# Designing a minibinder for a MarR family regulator

The target is a MarR family transcriptional regulator from Novosphingobium.

Target sequence: MIELASTMALASLAQGADQRCEASLIWVATAELNMRQQLAALFANVDLHCDPTFDILLEVYVGLRSGKLRTPGAIANTTGVPGSSITRWIKFLERRGFLQRHKDEIDGRRIFLTLTADAHALVEQALATIASSRPPAEAAQTPTPSLFFSR

Starting binder: SRAFLAAFLAARDPRDYFIIMVIGGFRAARREANPGGDSEEARLWRRILRLMRRAYRLLQRGDGFTPRVLRIFRRIKRLLRRLARVYRASQ

Backbone model:
Amino acid sequence: MIELASTMALASLAQGADQRCEASLIWVATAELNMRQQLAALFANVDLHCDPTFDILLEVYVGLRSGKLRTPGAIANTTGVPGSSITRWIKFLERRGFLQRHKDEIDGRRIFLTLTADAHALVEQALATIASSRPPAEAAQTPTPSLFFSR
Amino acid sequence: SRAFLAAFLAARDPRDYFIIMVIGGFRAARREANPGGDSEEARLWRRILRLMRRAYRLLQRGDGFTPRVLRIFRRIKRLLRRLARVYRASQ
Repeated sequence: MIELASTMALASLAQGADQRCEASLIWVATAELNMRQQLAALFANVDLHCDPTFDILLEVYVGLRSGKLRTPGAIANTTGVPGSSITRWIKFLERRGFLQRHKDEIDGRRIFLTLTADAHALVEQALATIASSRPPAEAAQTPTPSLFFSR
Repeated sequence: SRAFLAAFLAARDPRDYFIIMVIGGFRAARREANPGGDSEEARLWRRILRLMRRAYRLLQRGDGFTPRVLRIFRRIKRLLRRLARVYRASQ
């Protein structure tokens, strides 16, 4: 049941379903988020607002891989999506089986988000696709994530 | 809890240790550490829970997988291997 499904998800992650360099995918995700955040801000200036679902999944992914979990508030801040809207998008992604909520182990009033096993695999597949689509000159240069992420 | 033990022992990347810990490991350790008994299993789980919480607190500061965090995960893995032996011996 729930315990069995969690067991299968844990076993999948432990067996290294991700066969690519993990550090490389984290760098790809960070660069993609930075670019998408800048584009979202640009279009928001003329009242054109993009679907933020991939941005939300990327933020959660980066949190999981960096060891610093994301809360709904932090995601609203980085994506620029209003707090009431971010809540609806997170509930949508949760209902679709992409996200899970957890209470913070240290501060039980905080919640943080994780990806389901299927969502984690899908995001890594997307990142591999993004990485393989880049021009060789761009692929040779590693982004400076702290400069772009500190905002 | 046996699923968490197996998954954590099979994983090789500290980033996978962290994911495993947060999606199921804390719940498993809290369940096993709370029996109140003096069994070797209960004592090992209490030590593991303390170490998991320490690693978690350090990671939430935002400095990433520092050598200190990695050392804590190695200690957790050693304790989980000892748990596996204890479980096999009790069959």

All structures and outcomes here are predicted by a model, and none has been checked by experiment.

## Round 1

Q: What happens with F to H at binder position 4 and R to M at position 53? F4 grazes target L10, and R53 forms a salt bridge with target E105.

A: Predicted binding is reduced, so the starting design remains the current lead. H4 brushes target E3 and T7, while M53 rests against target I106. Losing the charge pair may contribute.

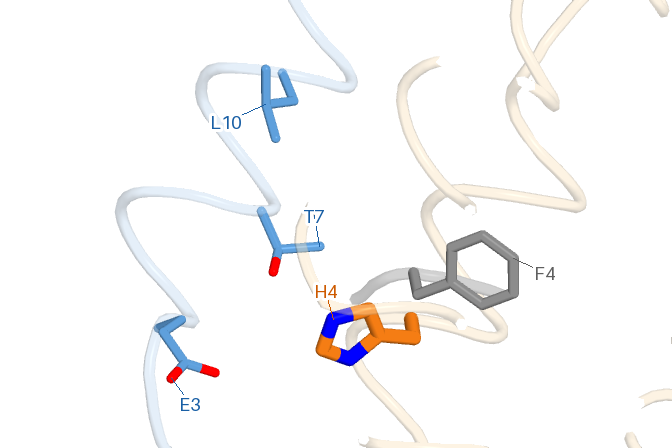
F to H at position 4, with the old side chain in gray, the new one in orange, and target E3, T7 and L10 in blue. Each close-up shows one of several predicted models, with close polar atoms joined by dashes; some don't hold up in repeat predictions, and the text doesn't count them.

## Round 2

Q: What about L to S at position 59 and F to N at position 65? Both original residues lie against target G67, and F65 also meets target S66.

A: The modelled interface deteriorates sharply. S59 only skims target G67 and K68, while N65 hydrogen-bonds to the backbone of target R65. Small polar side chains probably cover this patch too poorly.

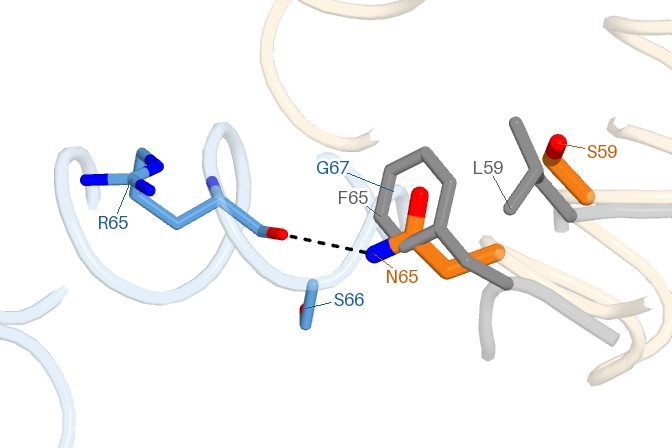
F to N at position 65 and L to S at position 59, beside target R65, S66 and G67.

## Round 3

Q: How do R to K at position 15 and F to Y at position 26 fare? R15 touches target I26 and R65, hydrogen-bonding to the latter's backbone, and F26 touches target E105.

A: The variant is less likely to bind, by the model. The binder repositions, and Y26 adds contact with target I106. K15 still meets target R65 but loses the hydrogen bond and target I26, perhaps because lysine lacks arginine's reach.

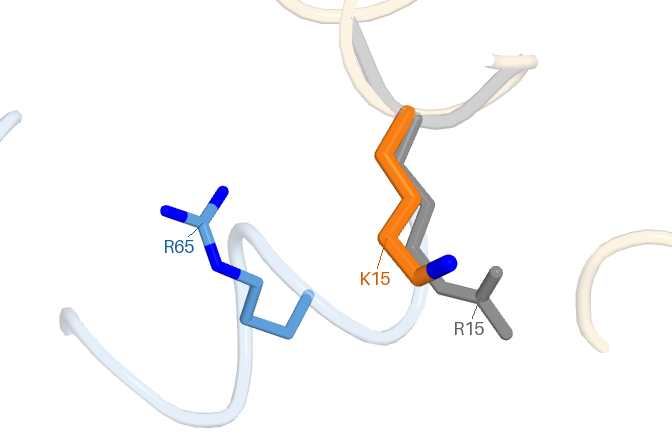
R to K at position 15 near target R65, with the old binder overlaid on the new pose.

## Round 4

Q: What follows from A to R at position 3 and G to D at position 37? A3 touches target T7, while G37 sits in a loop without lasting target contact.

A: The pair is predicted to diminish binding. Neither position changes partners, yet elsewhere binder R31 loses its salt bridge to target E3, and binder L59 and Q60 lose their hold on target G67. The local contacts do not explain why.

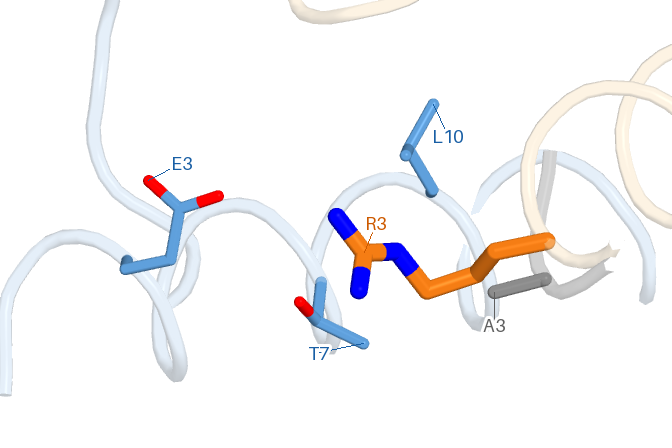
A to R at position 3, with target E3, T7 and L10.

## Round 5

Q: What is the effect of R to E at position 30 and Y to P at position 56? R30 forms a salt bridge with target E105. Y56 lies against target L69, D104, E105 and I106 and hydrogen-bonds to D104.

A: Predicted binding is greatly reduced, and the model cannot place the binder reliably. Glutamate could repel target E105, and proline could disrupt the binder's fourth helix.

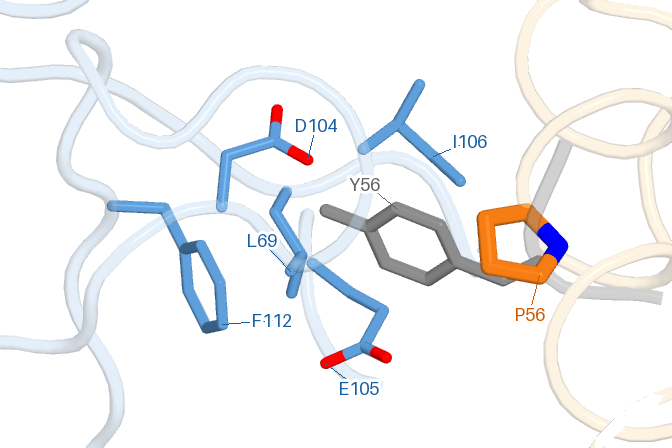
Y to P at position 56, overlaid on the earlier pose near target L69, D104, E105 and I106.

## Round 6

Q: What comes of L to G at position 59 and Q to R at position 60? L59 covers target G67, and Q60 hydrogen-bonds to the backbone of target G67 and L69.

A: These substitutions are predicted to destabilize the complex severely, leaving no trustworthy arrangement. Glycine may loosen the helix as well as uncover the target loop, and arginine may fit poorly where glutamine's amide did.

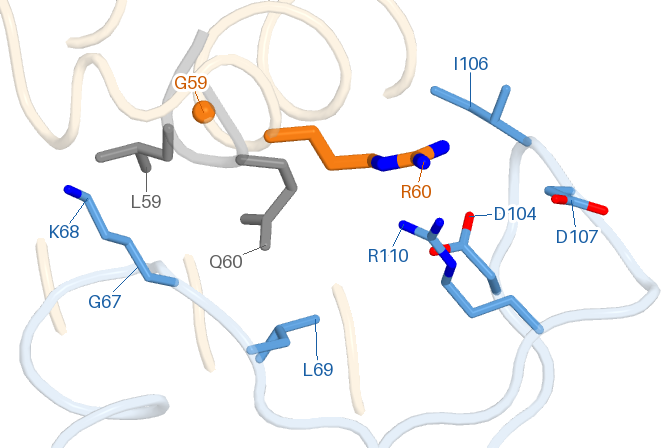
Q to R at position 60 and L to G at position 59, near target G67, K68 and L69.

## Round 7

Q: How does the binder respond to F to L at position 26 and L to Y at position 59? F26 contacts target E105, and L59 contacts target G67.

A: It is far less likely to bind, by the model, and its placement is uncertain. Tyrosine may be too bulky beside the target loop, though the lost ring at position 26 could also matter.

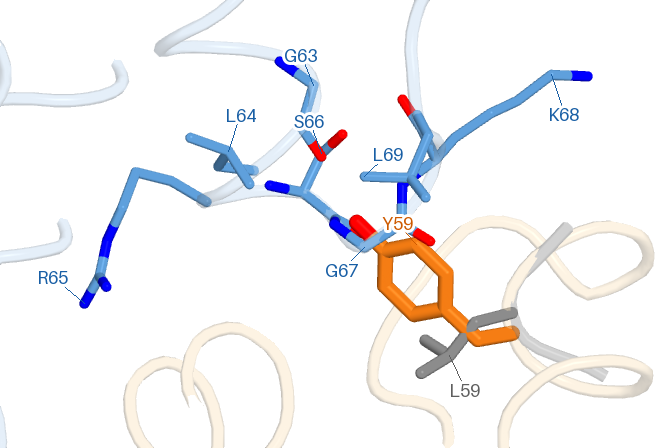
L to Y at position 59, overlaid on the earlier pose beside target G63 through L69.

## Round 8

Q: What about I to T at position 23 and L to N at position 59? I23 touches target L10 and T114, while L59 rests on target G67.

A: The modelled interface deteriorates. The binder moves, T23 retains only target T114, and N59 just grazes target G67 and K68. Weaker nonpolar contact is a plausible cause, but the two effects cannot be separated.

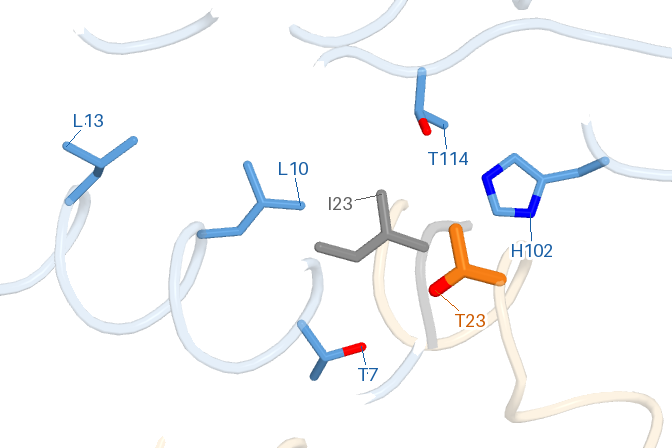
I to T at position 23, with target L10, H102 and T114.

## Round 9

Q: What happens with D to Y at position 13 and D to E at position 16? Both aspartates form salt bridges with target R65 and lie near the like-charged target E22.

A: The pair is predicted to diminish binding greatly, and no dependable complex emerges. Removing one charge and lengthening the other side chain may spoil the pairing with target R65.

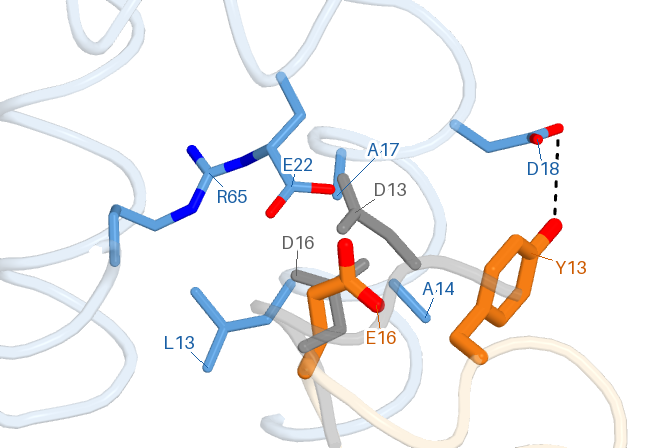
D to E at position 16 and D to Y at position 13, near target D18, E22 and R65.

## Round 10

Q: How do I to Y at position 19 and I to T at position 23 fare? I19 touches target L64 and R65, and I23 touches target L10 and T114.

A: Predicted binding is improved, and this variant becomes the current lead. Y19 nestles against target L64 and H120 and hydrogen-bonds to the backbone of target L115 and A117, while T23 keeps target T114. Tyrosine's ring and hydroxyl plausibly suit a site offering both nonpolar surface and backbone partners, although neither substitution is tested alone.

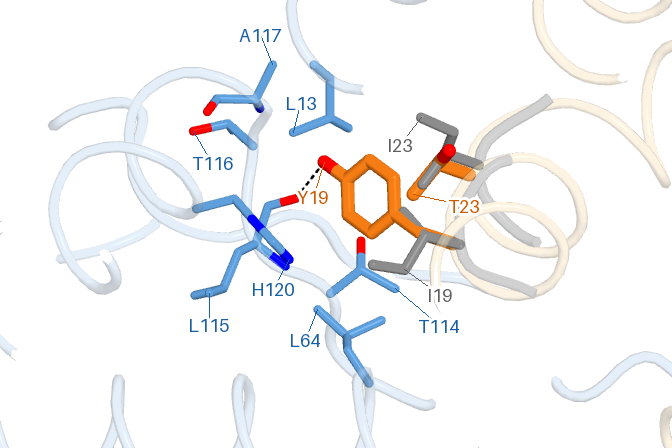
I to Y at position 19 and I to T at position 23, with target L64, T114, L115, A117 and H120.

## Round 11

Q: What follows from Y to V at position 19 and L to Y at position 59? Y19 engages target L64, L115, A117 and H120, and L59 meets target G67.

A: Relative to the current lead, the pair is predicted to destabilize the complex strongly, with no reliable placement. Valine cannot make tyrosine's side-chain hydrogen bonds, and Y59 may crowd the target loop, as suspected in round 7.

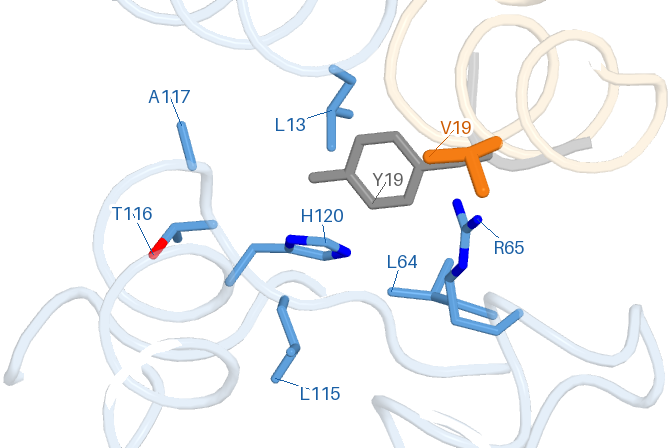
Y to V at position 19, with target L64, L115, A117 and H120.

## Round 12

Q: What comes of Y to Q at position 17 and L to M at position 59? Y17 has no consistent target partner, and L59 lies against target G67.

A: The pair is predicted to boost binding, and both substitutions join the current lead. Q17 also lacks a partner, M59 still covers target G67, and binder F18 loses target L64. Flexible methionine may fit the loop better, but the contacts offer no clear explanation.

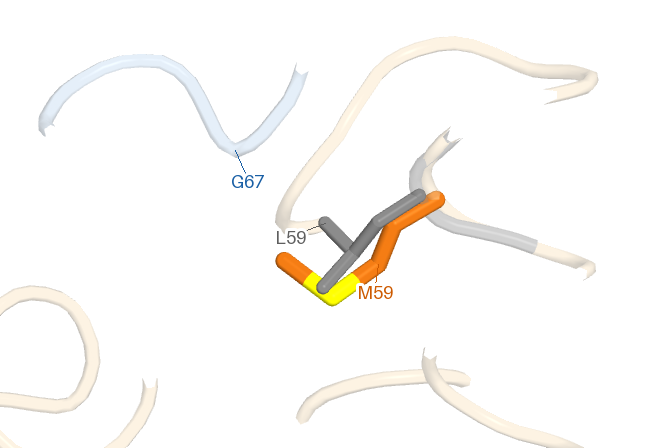
L to M at position 59 beside target G67, with the old binder overlaid on the new pose.

## Round 13

Q: What is the effect of P to L at position 14 and L to D at position 49? P14 makes no lasting target contact, and L49 brushes target E105.

A: The modelled interface deteriorates greatly. Neither new residue holds the target, and the binder settles differently, breaking the links from its D13 to target R65 and its Y19 to target A117. The cause may be indirect, such as disturbed helices, or D49 may repel target E105.

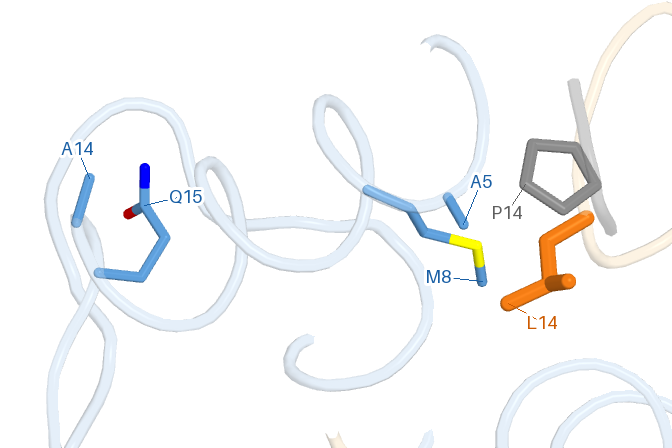
P to L at position 14, with target A5, M8, A14 and Q15.

## Round 14

Q: What about T to A at position 23 and F to Y at position 65? T23 touches target T114, and F65 covers target S66 and G67.

A: Predicted binding is reduced. Y65 adds hydrogen bonds to the backbone of target L64, R65 and G67, but A23 makes only glancing contacts, and binder D13 loses its salt bridge to target R65. These losses may outweigh the new bonds.

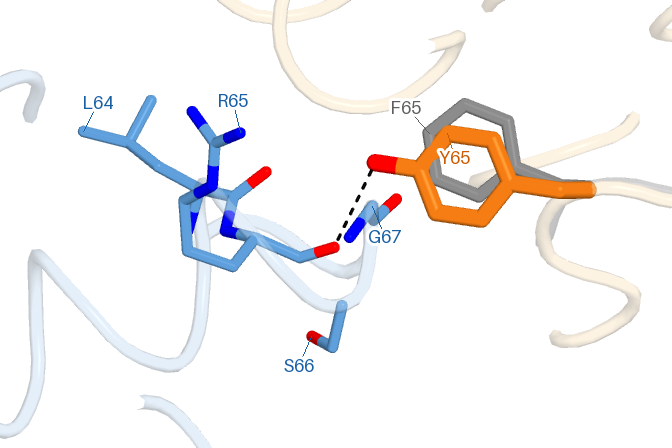
F to Y at position 65 beside target L64 through G67, with the old binder overlaid on the new pose.

## Round 15

Q: How do R to K at position 53 and Y to L at position 56 fare? R53 pairs with target E105 and touches target I106. Y56 contacts target L69 and D104 through I106, hydrogen-bonding to D104.

A: Predicted binding is essentially unchanged, and the current lead stays. K53 only skims the target, and L56 keeps just target I106. New contacts from binder F18 to target L64 and binder Q60 to target K68 may compensate.

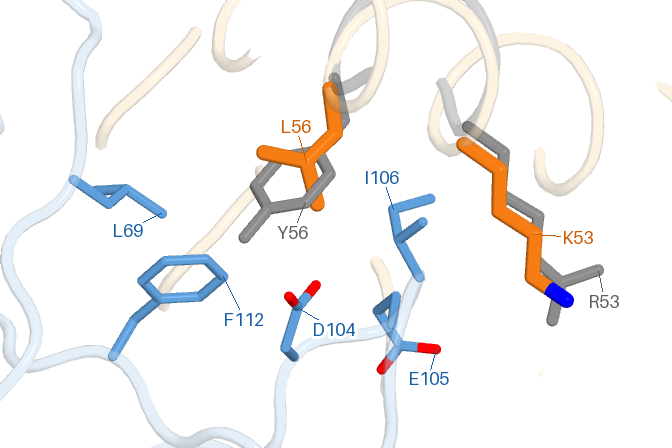
Y to L at position 56 and R to K at position 53, near target L69, D104, E105 and I106.

## Round 16

Q: What happens with D to E at position 16 and R to K at position 53? The original residues form salt bridges with target R65 and E105, respectively.

A: By the model, this variant is less likely to bind. E16 has no stable partner, K53 merely grazes target E105, and binder D13 also loses its bridge to target R65. Both charges are preserved, so side-chain geometry probably matters.

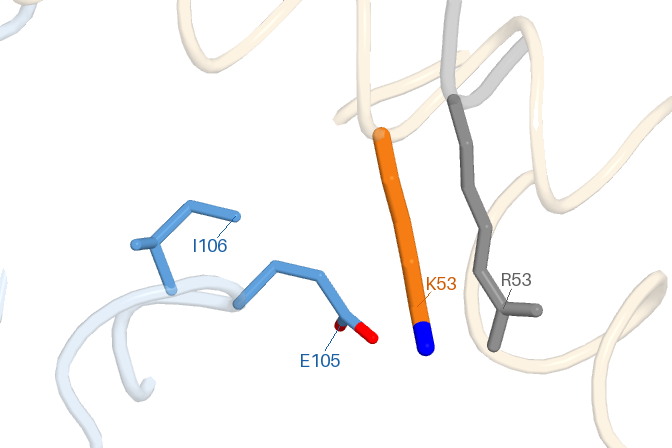
R to K at position 53, with target E105 and I106.

## Round 17

Q: What follows from R to K at position 53 and R to P at position 57? Both arginines touch target I106, and R53 also pairs with target E105.

A: The substitutions are predicted to destabilize the complex. The binder changes position, and K53 disengages while P57 still meets target I106. Since K53 is tolerated in round 15, proline straining the helix is a reasonable but unproven suspect.

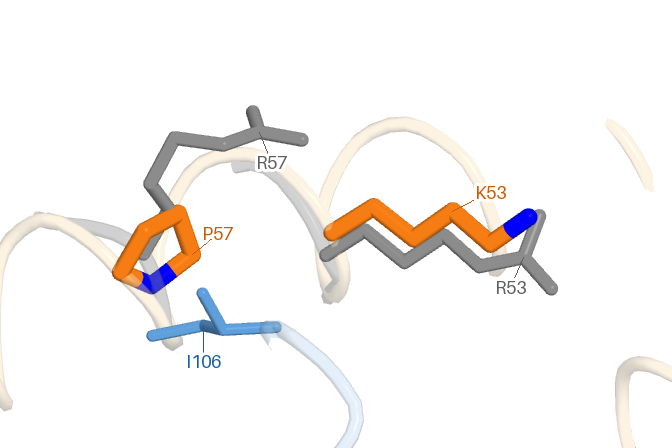
R to K at position 53 and R to P at position 57 near target I106, with the old binder overlaid on the new pose.

## Round 18

Q: What comes of Q to Y at position 60 and F to G at position 65? Q60 hydrogen-bonds to the backbone of target G67 and L69, and F65 rests on target S66 and G67.

A: Predicted binding is sharply reduced, and the model finds no convincing arrangement. The pair probably removes two grips on the same target loop.

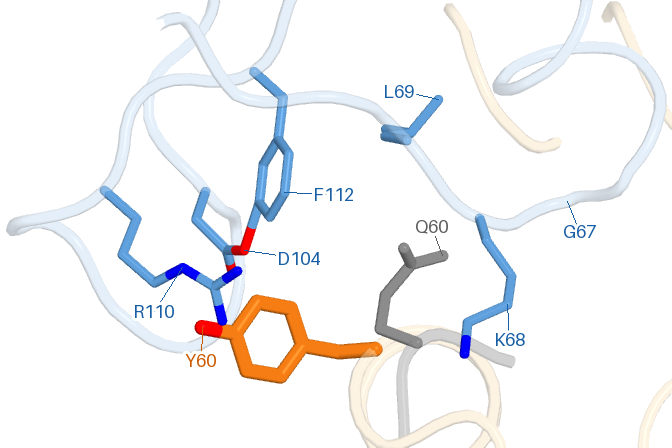
Q to Y at position 60, overlaid on the earlier pose near target G67, K68 and L69.

## What the predictions favor

The best design carries Y to Q at position 17, I to Y at position 19, I to T at position 23 and L to M at position 59. Its predicted binding is greatly improved over the start.

Final binder: SRAFLAAFLAARDPRDQFYIMVTGGFRAARREANPGGDSEEARLWRRILRLMRRAYRLMQRGDGFTPRVLRIFRRIKRLLRRLARVYRASQ

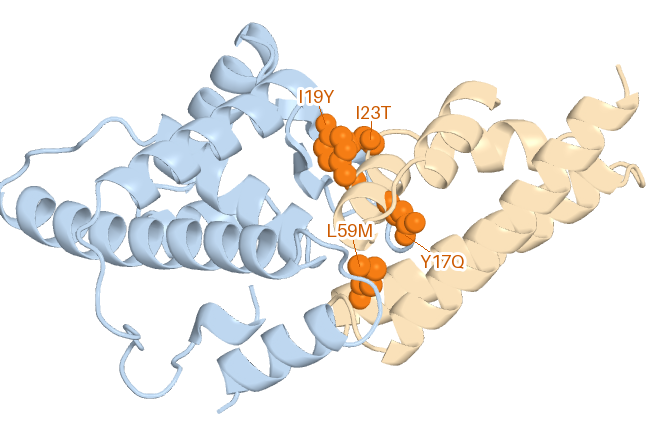
The final complex, with the target in pale blue, the binder in pale orange and side chains that differ from the start as orange spheres.

Because substitutions come in pairs, preferences at single positions are inferences. Around target S66 through L69, the predictions favor nonpolar cover from binder F18, V22, M59 and F65, with Q60 hydrogen-bonding to the backbone. They favor tyrosine at position 19 to reach the backbone of target L115 and A117, alongside T23 against target T114. Target R65 is best met by short acidic side chains at binder positions 13 and 16 and arginine at 15. Along target D104 through I106, binder F26, Y56 and R57 supply packing, while R30 and R53 supply positive charge, although K53 with L56 is tolerated.

The predictions argue against glycine, small polar residues or tyrosine at position 59, against stripping the ring from position 65, and against proline within the fourth helix or acidic residues near target E105. Neither preserving a charge nor adding hydrogen bonds is enough to protect predicted binding when other contacts are lost.